**Stepwise substitution of a nanobody against a DUF86 domain-containing protein**

The target was a DUF86 domain-containing protein from Planctomycetota, and the binder was a nanobody; residues are numbered sequentially along each chain as shown.

Target sequence: MQPETRKFLYDVFQACEGLLEFTEGKNLADYKAELLLRSGVERQLMIIGEALSQAEKIDSNISNTISNIRQIVNLRNVIVHGYSTIENETIWGILQEHVPKLHEQVKILLGK

Starting nanobody sequence: EVQLVESGGGLVQAGGSLRLSCVASGITIDGSFLAWYRQPPGNERDWVATILGDLTNAADSVKGRFTVSRDNAKNTLYLQMNSLEPEDTATYYCWDYFNGIWGQGTLVTVSS

All structures and outcomes below were computed, not measured: each effect was inferred by comparing how favorably a structure prediction model rated the interface before and after a change.

Trial 1. In the G53N/Y97K/G100P variant, recognition of the target was predicted to be far poorer, and the parent sequence was retained. In the parent, binder Tyr97 (CDR3) packed on target Val78 and hydrogen-bonded to target Glu87, while Gly53 (CDR2) and Gly100 (CDR3) made only slight contact. The variant had no reliably placed interface. Lysine cannot replace the aromatic surface of tyrosine, which may have contributed, but the three substitutions were not separated.

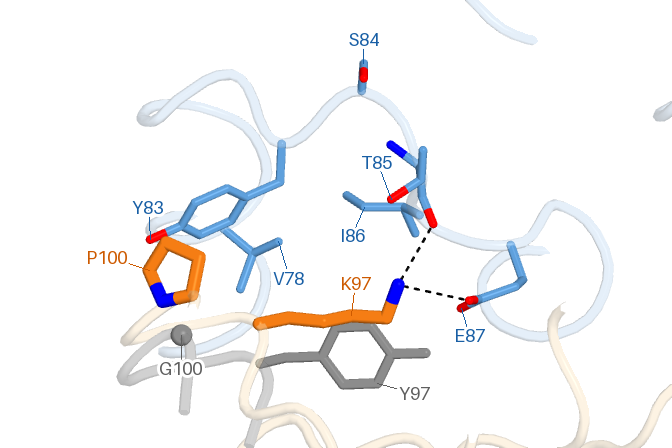
Close-up of the Y97K and G100P substitutions, with old side chains in gray, new ones in orange and target residues, including Val78, Tyr83 and Glu87, in blue. These views use one predicted model apiece and draw its polar contacts as dashes; the text follows the consensus of the predictions, so the two can differ.

Trial 2. The G31D/F33M/F98L variant was predicted to associate with the target more readily than the parent sequence, and it became the new parent. In CDR1, Gly31 had only grazed the target; Asp31 formed a salt bridge with target Arg70, a hydrogen bond to Gln71 and a backbone hydrogen bond to Asn74. Met33 kept the packing on target Val78 and Ile86 but gave up that on Leu75 and Thr90. In CDR3, Leu98 packed on Asn77 as well as Val78. The new charge pairing plausibly helped, though the gain belongs to the group.

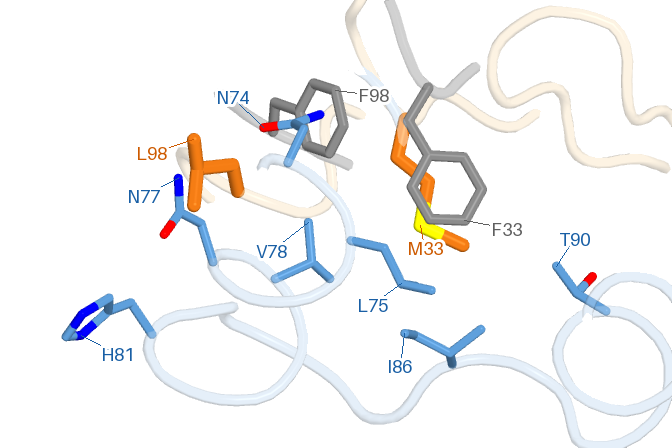
Close-up of the F33M and F98L substitutions beside target residues including Leu75, Asn77, Val78 and Ile86.

Trial 3. When D31E/W95Q/G100M was introduced, the prediction was looser binding, and the parent sequence stood. Binder Glu31 still packed on target Arg70 and kept the backbone hydrogen bond to Asn74, but lost the salt bridge and the bond to Gln71. Gln95 (CDR3) lost the packing of Trp95 on target Tyr83, whereas Met100 gained packing on His81. The backbone pairing of binder Tyr97 with target Tyr83 also disappeared. Loss of an aromatic contact at position 95 may have mattered, but no single substitution can be blamed.

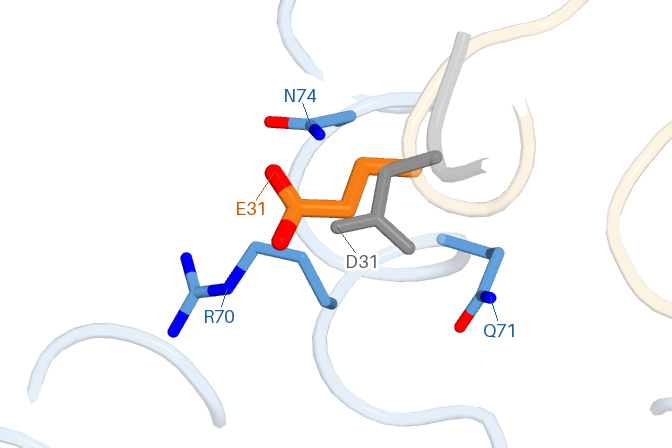
Close-up of the D31E substitution with target Arg70, Gln71 and Asn74.

Trial 4. Here L52W/L98T/N99R was examined, and predicted binding was strongly diminished by it; the parent sequence was kept. Binder Trp52 (CDR2) reached more of the target than Leu52 had, adding Ile72, Ile94 and His98 to Gln71 and Leu75. In CDR3, Thr98 gave up the packing on target Asn77 and Val78, and Arg99 made only passing contact with His81. Elsewhere, the salt bridge from binder Asp31 and the hydrogen bond from Tyr37 to target Glu87 were lost. The smaller, more polar Thr98 probably suited the apolar contact at Val78 poorly, but the three effects remain entangled.

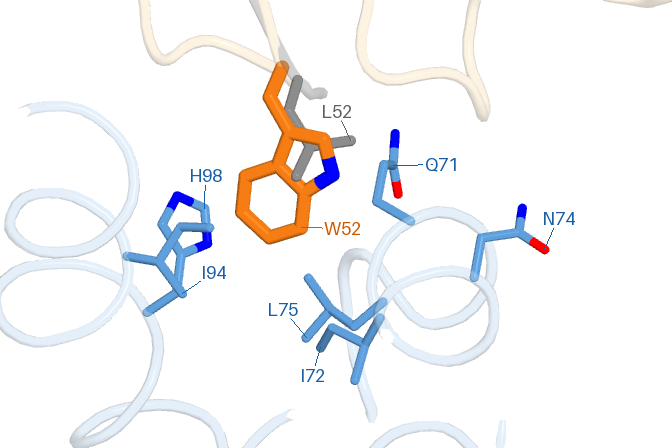
Close-up of the L52W substitution with target residues including Gln71, Leu75, Ile94 and His98.

Trial 5. In the D31W variant, recognition of the target was predicted to be essentially intact, and the parent sequence was left unchanged. Binder Trp31 gave up the salt bridge with target Arg70 and the side-chain hydrogen bond to Gln71. It packed on both residues instead and kept the backbone hydrogen bond to Asn74. The broad aromatic surface appears to have compensated for the lost charge pairing.

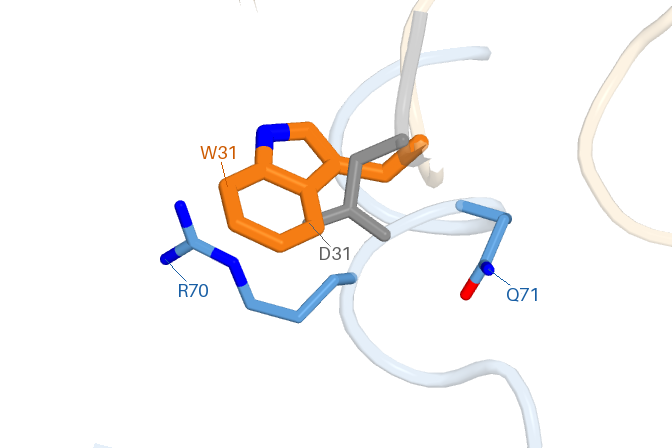
Close-up of the D31W substitution with target Arg70 and Gln71.

Trial 6. The L52F variant was predicted to associate with the target less readily than the parent sequence, which was retained. Binder Phe52 kept the packing on target Gln71 and Leu75 and added Ile94 and His98. Meanwhile the salt bridge between binder Asp31 and target Arg70 was lost, and Leu55 exchanged its contact with His98 for one with Thr90. The contacts do not clearly explain the loss, since position 52 itself touched more of the target than before.

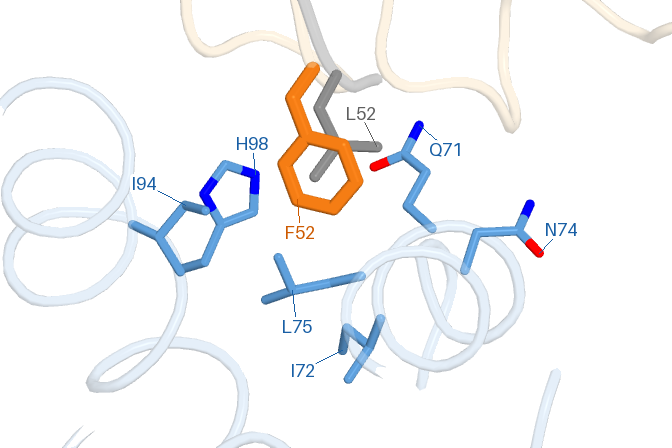
Close-up of the L52F substitution with target residues including Gln71, Leu75, Ile94 and His98.

Trial 7. When D31W/L55Y/N99L was introduced, the prediction was looser binding, and the parent sequence stood. Binder Trp31 made the same contacts as in trial 5. Tyr55 (CDR2) kept the packing on target Gly93, Ile94 and His98, and added Glu97 and a hydrogen bond to the backbone of Thr90. Leu99 made no lasting contact, while packing by Met33 on Ile86, Asn57 on Glu89 and Trp95 on Tyr83 was lost. As D31W alone had been neutral, the cost probably came from L55Y, N99L or the combination, perhaps because the bulkier Tyr55 disturbed its surroundings.

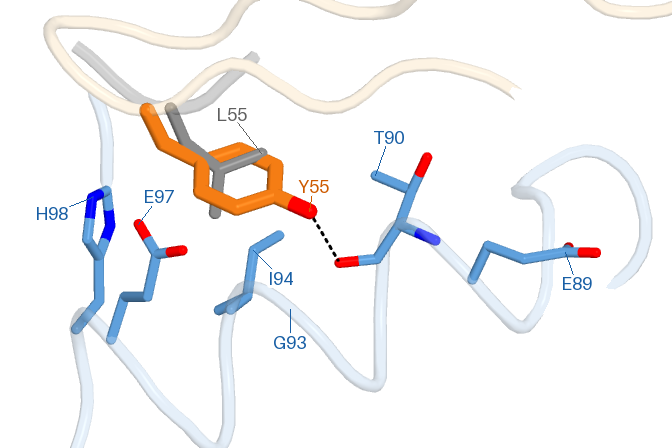
Close-up of the L55Y substitution with target residues including Thr90, Gly93, Ile94 and Glu97.

Trial 8. Here G100A was examined, and predicted binding was practically unaffected by it; the parent sequence was kept. Binder Gly100, in CDR3, had made slight contact with target Tyr83, and Ala100 packed on that residue. A single methyl group adds little surface, which may be why the closer contact brought no predicted benefit.

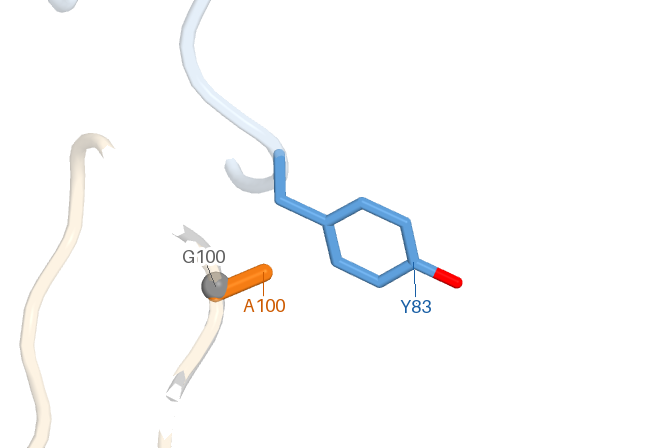
Close-up of the G100A substitution with target Tyr83.

Trial 9. In the L55H/Y97G/L98F variant, recognition of the target was predicted to be far poorer, and the parent sequence was retained. Before the change, binder Leu55 packed on target Gly93, Ile94 and His98. Tyr97 packed on Val78 and paired through its backbone with Tyr83, while Leu98 packed on Asn77 and Val78. No dependable placement was predicted for the variant, so its contacts cannot be compared. Glycine removes the whole side chain of Tyr97, a likely contributor, but the individual effects were not isolated.

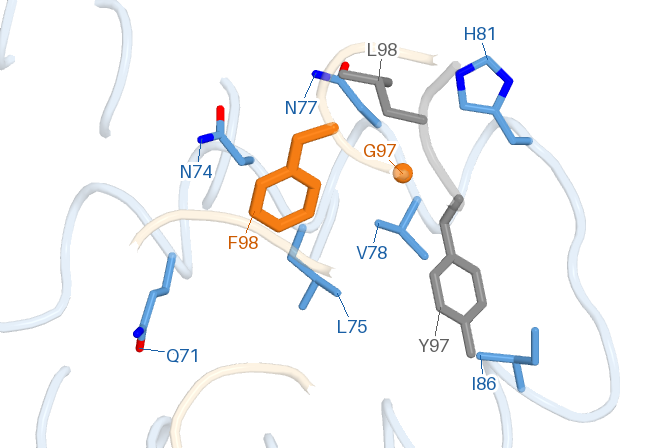
Close-up of the L98F and Y97G substitutions with target residues including Leu75, Asn77, Val78 and Ile86.

Trial 10. The M33Q variant was predicted to associate with the target far less readily than the parent sequence, which remained in place. Binder Met33, in CDR1, had packed on target Val78 and Ile86. Gln33 kept Val78, lost Ile86, and gained both packing on and a hydrogen bond to Asn74. Binder Leu52 also lost its packing on Gln71. The likely reason is that a polar amide was poorly suited to the apolar surroundings of Val78 and Ile86, and one new hydrogen bond did not make up for this.

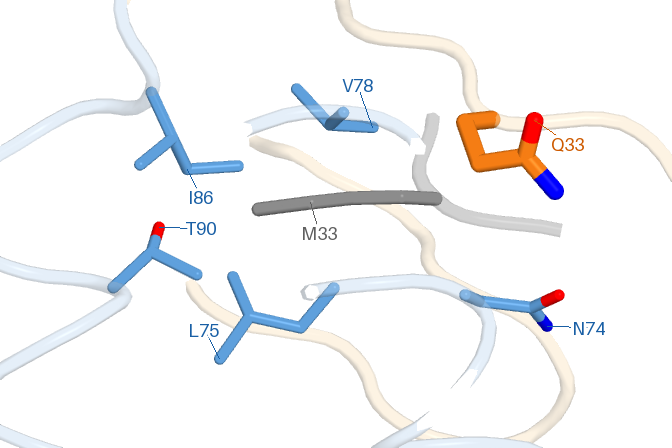
Close-up of the M33Q substitution with target residues including Asn74, Val78 and Ile86.

Trial 11. When N99H was introduced, the prediction was steady binding, and the parent sequence was left unchanged. Both binder Asn99 and its replacement His99, in CDR3, made only slight contact with target Tyr83. A side chain so little engaged probably had little influence on the interface.

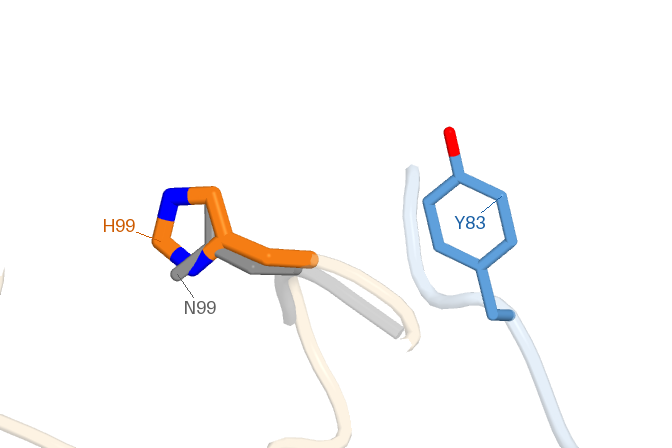
Close-up of the N99H substitution with target Tyr83.

Trial 12. Here L52I/N57Y/W95Y was examined, and predicted binding was greatly diminished by it; the parent sequence was kept. Within CDR2, Ile52 retained target Gln71 but lost Leu75. Tyr57 exchanged packing on Glu89 and a hydrogen bond to its backbone for packing on Thr90, Gly93 and Ile94, where binder Leu55 no longer packed on the latter two. In CDR3, Tyr95 lost the steady contact of Trp95 with target Tyr83. The large Tyr57 may have displaced Leu55, but the three substitutions cannot be ranked.

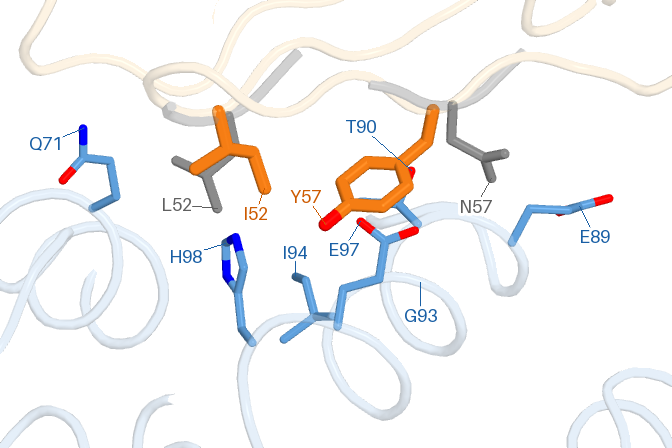
Close-up of the N57Y and L52I substitutions with target residues including Gln71, Glu89, Gly93 and Ile94.

Trial 13. In the L98V variant, recognition of the target was predicted to be poorer, and the parent sequence was retained. Binder Leu98, in CDR3, had packed on target Asn77 and Val78; Val98 kept only Val78. The shorter side chain probably filled this contact less completely.

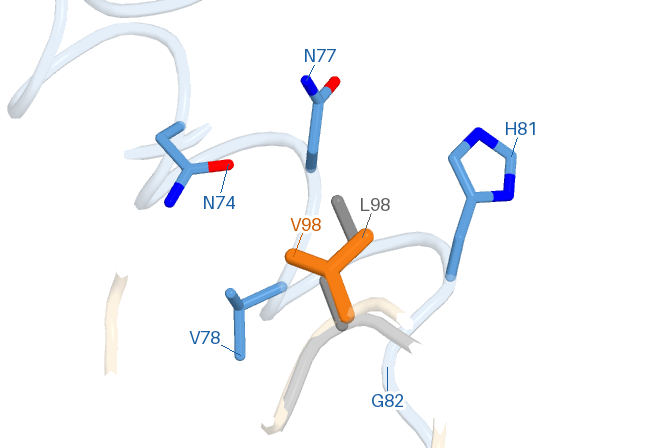
Close-up of the L98V substitution with target residues including Asn77, Val78 and His81.

Trial 14. The L52W variant was predicted to associate with the target more readily than the parent sequence, and it was carried forward as the new parent. Binder Trp52 kept the packing on target Gln71 and Leu75, extended it to Ile72, Ile94 and His98, and hydrogen-bonded to the backbone of Gln71. Binder Asp54 gained a hydrogen bond to His98. The backbone bond to target Asn74 passed from binder Asp31 to Met33. Tryptophan probably succeeded by joining a large apolar surface to a polar group, a pairing that phenylalanine lacks.

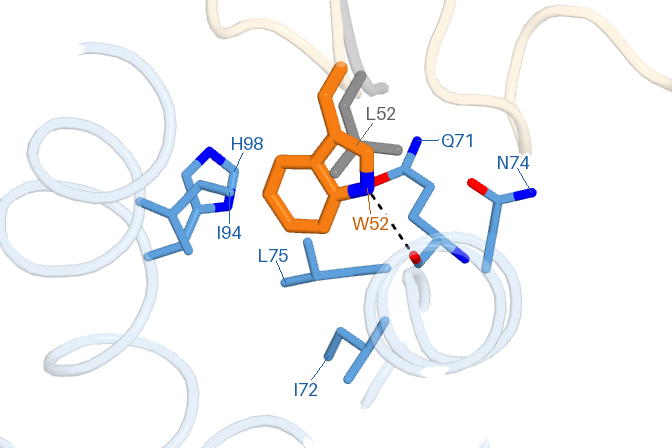
Close-up of the L52W substitution with target residues including Gln71, Ile72, Leu75 and His98.

Trial 15. When G53R/L55F/Y97D was introduced, the prediction was much looser binding, and the parent sequence stood. Binder Leu55 had packed on target Gly93 and Ile94, and Tyr97 had packed on Val78 and Glu87, with a hydrogen bond to Glu87 and backbone pairing to Tyr83. Gly53 had only grazed Gln71. The variant lacked a trustworthy placement. An acidic Asp97 near target Glu87 would be expected to cause repulsion, but the trial does not show how much each substitution cost.

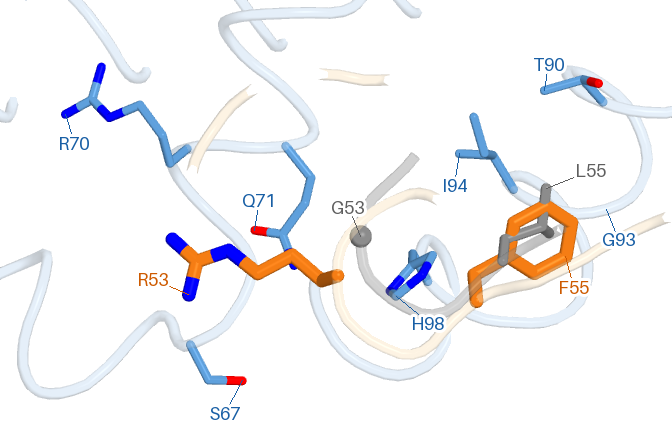
Close-up of the L55F and G53R substitutions with target residues including Arg70, Gln71, Gly93 and Ile94.

Trial 16. Here T50N/Y97F/N99F was examined, and predicted binding was severely diminished by it; the parent sequence was kept. Binder Phe97 still packed on target Val78 and gained Ile86, but lost the hydrogen bond to Glu87 and the backbone pairing with Tyr83. In CDR2, Asn50 bonded to Thr90 instead of Glu87, and Phe99 found no stable partner. Loss of the Tyr97 hydroxyl is a plausible part of the cost, although the substitutions were made together.

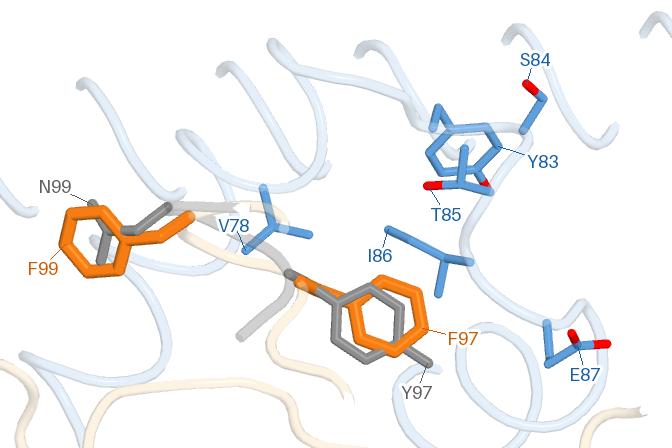
Close-up of the Y97F and N99F substitutions with target residues including Val78, Tyr83, Ile86 and Glu87.

Trial 17. In the I29V/G53A/N57T variant, recognition of the target was predicted to be better, and this variant became the new parent. Binder position 29 (CDR1) had no steady target contact before or after. In CDR2, Ala53 packed on target Gln71, which Gly53 had only grazed. Thr57 kept the packing on Glu89 and the hydrogen bond to Thr90, and added packing on Thr90. The small apolar additions at 53 and 57 may have improved the fit, but the gain cannot be divided among the three.

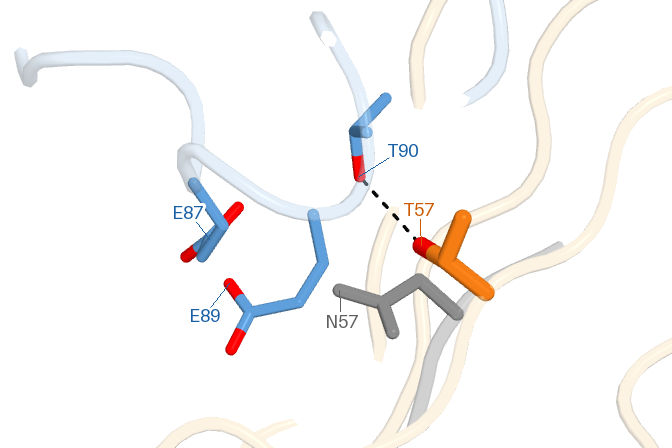
Close-up of the N57T substitution with target Glu87, Glu89 and Thr90.

Trial 18. The D31S/W52H/L55H variant was predicted to associate with the target far less readily than the parent sequence, which was retained. Binder Ser31 lost the salt bridge with target Arg70. His52 kept Gln71 but gave up Ile72, Leu75, Ile94 and His98. His55 still packed on Gly93 and Ile94, and gained a hydrogen bond to Glu97. The reduced apolar surface at position 52 was probably costly, though its share was not isolated.

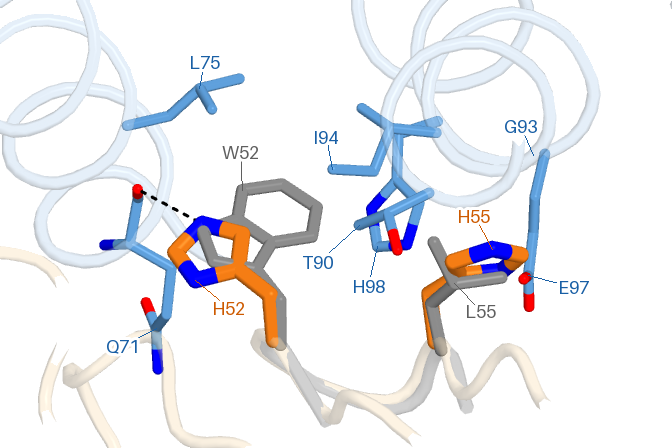
Close-up of the W52H and L55H substitutions with target residues including Gln71, Leu75, Ile94 and Glu97.

Trial 19. When D54E was introduced, the prediction was steady binding, and the parent sequence was left unchanged. Binder Asp54, in CDR2, had hydrogen-bonded to target His98; Glu54 made only light contact with Asn68, His98 and Lys101. The acidic charge was preserved, which may explain why the longer side chain was tolerated.

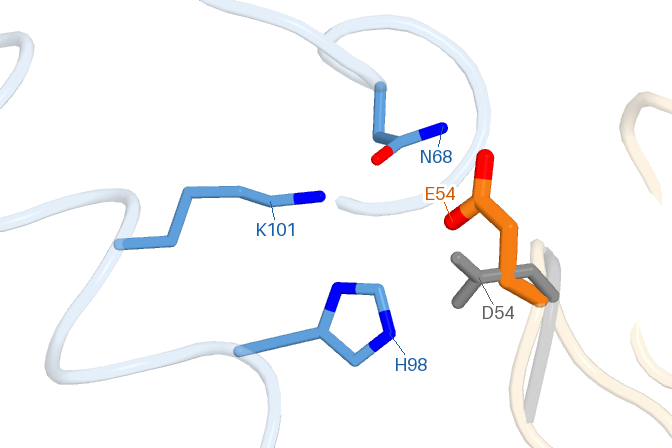
Close-up of the D54E substitution with target Asn68, His98 and Lys101.

The best design overall was therefore the trial 17 variant, predicted to bind far better than the starting nanobody. It carried I29V, G31D, F33M, L52W, G53A, N57T and F98L.

Final nanobody sequence: EVQLVESGGGLVQAGGSLRLSCVASGITVDDSMLAWYRQPPGNERDWVATIWADLTTAADSVKGRFTVSRDNAKNTLYLQMNSLEPEDTATYYCWDYLNGIWGQGTLVTVSS

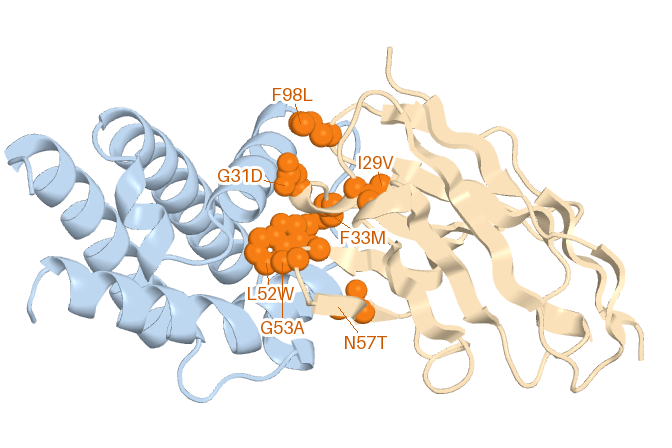
The whole final complex, with the target in pale blue, the binder in pale orange and the side chains that differ from the start shown as orange spheres.

For this target, the predictions favored an apolar core flanked by selected polar contacts. Position 52 favored tryptophan, which spanned target Gln71, Leu75, Ile94 and His98; leucine and phenylalanine were each predicted to be weaker. Position 33 favored an apolar side chain such as methionine near Val78 and Ile86, and glutamine alone was very costly. Position 98 favored leucine over the shorter valine.

Other preferences are less certain because substitutions were grouped. Tyrosine at 97 combined packing on Val78 with a hydrogen bond to Glu87, and every group that replaced it fared far worse. Leucine at 55, against Gly93 and Ile94, and tryptophan at 95, against Tyr83, were likewise never replaced without a predicted loss. Threonine at 57 and alanine at 53 arrived in a favorable group.

At position 31, aspartate and tryptophan were predicted to be equivalent, one pairing with Arg70 and the other packing on it. Position 54 accepted either acid, and single changes at 99 (histidine) and 100 (alanine) were neutral. The predictions advise against placing polar side chains in the apolar core, trimming Leu98, or counting contacts alone as evidence of improvement.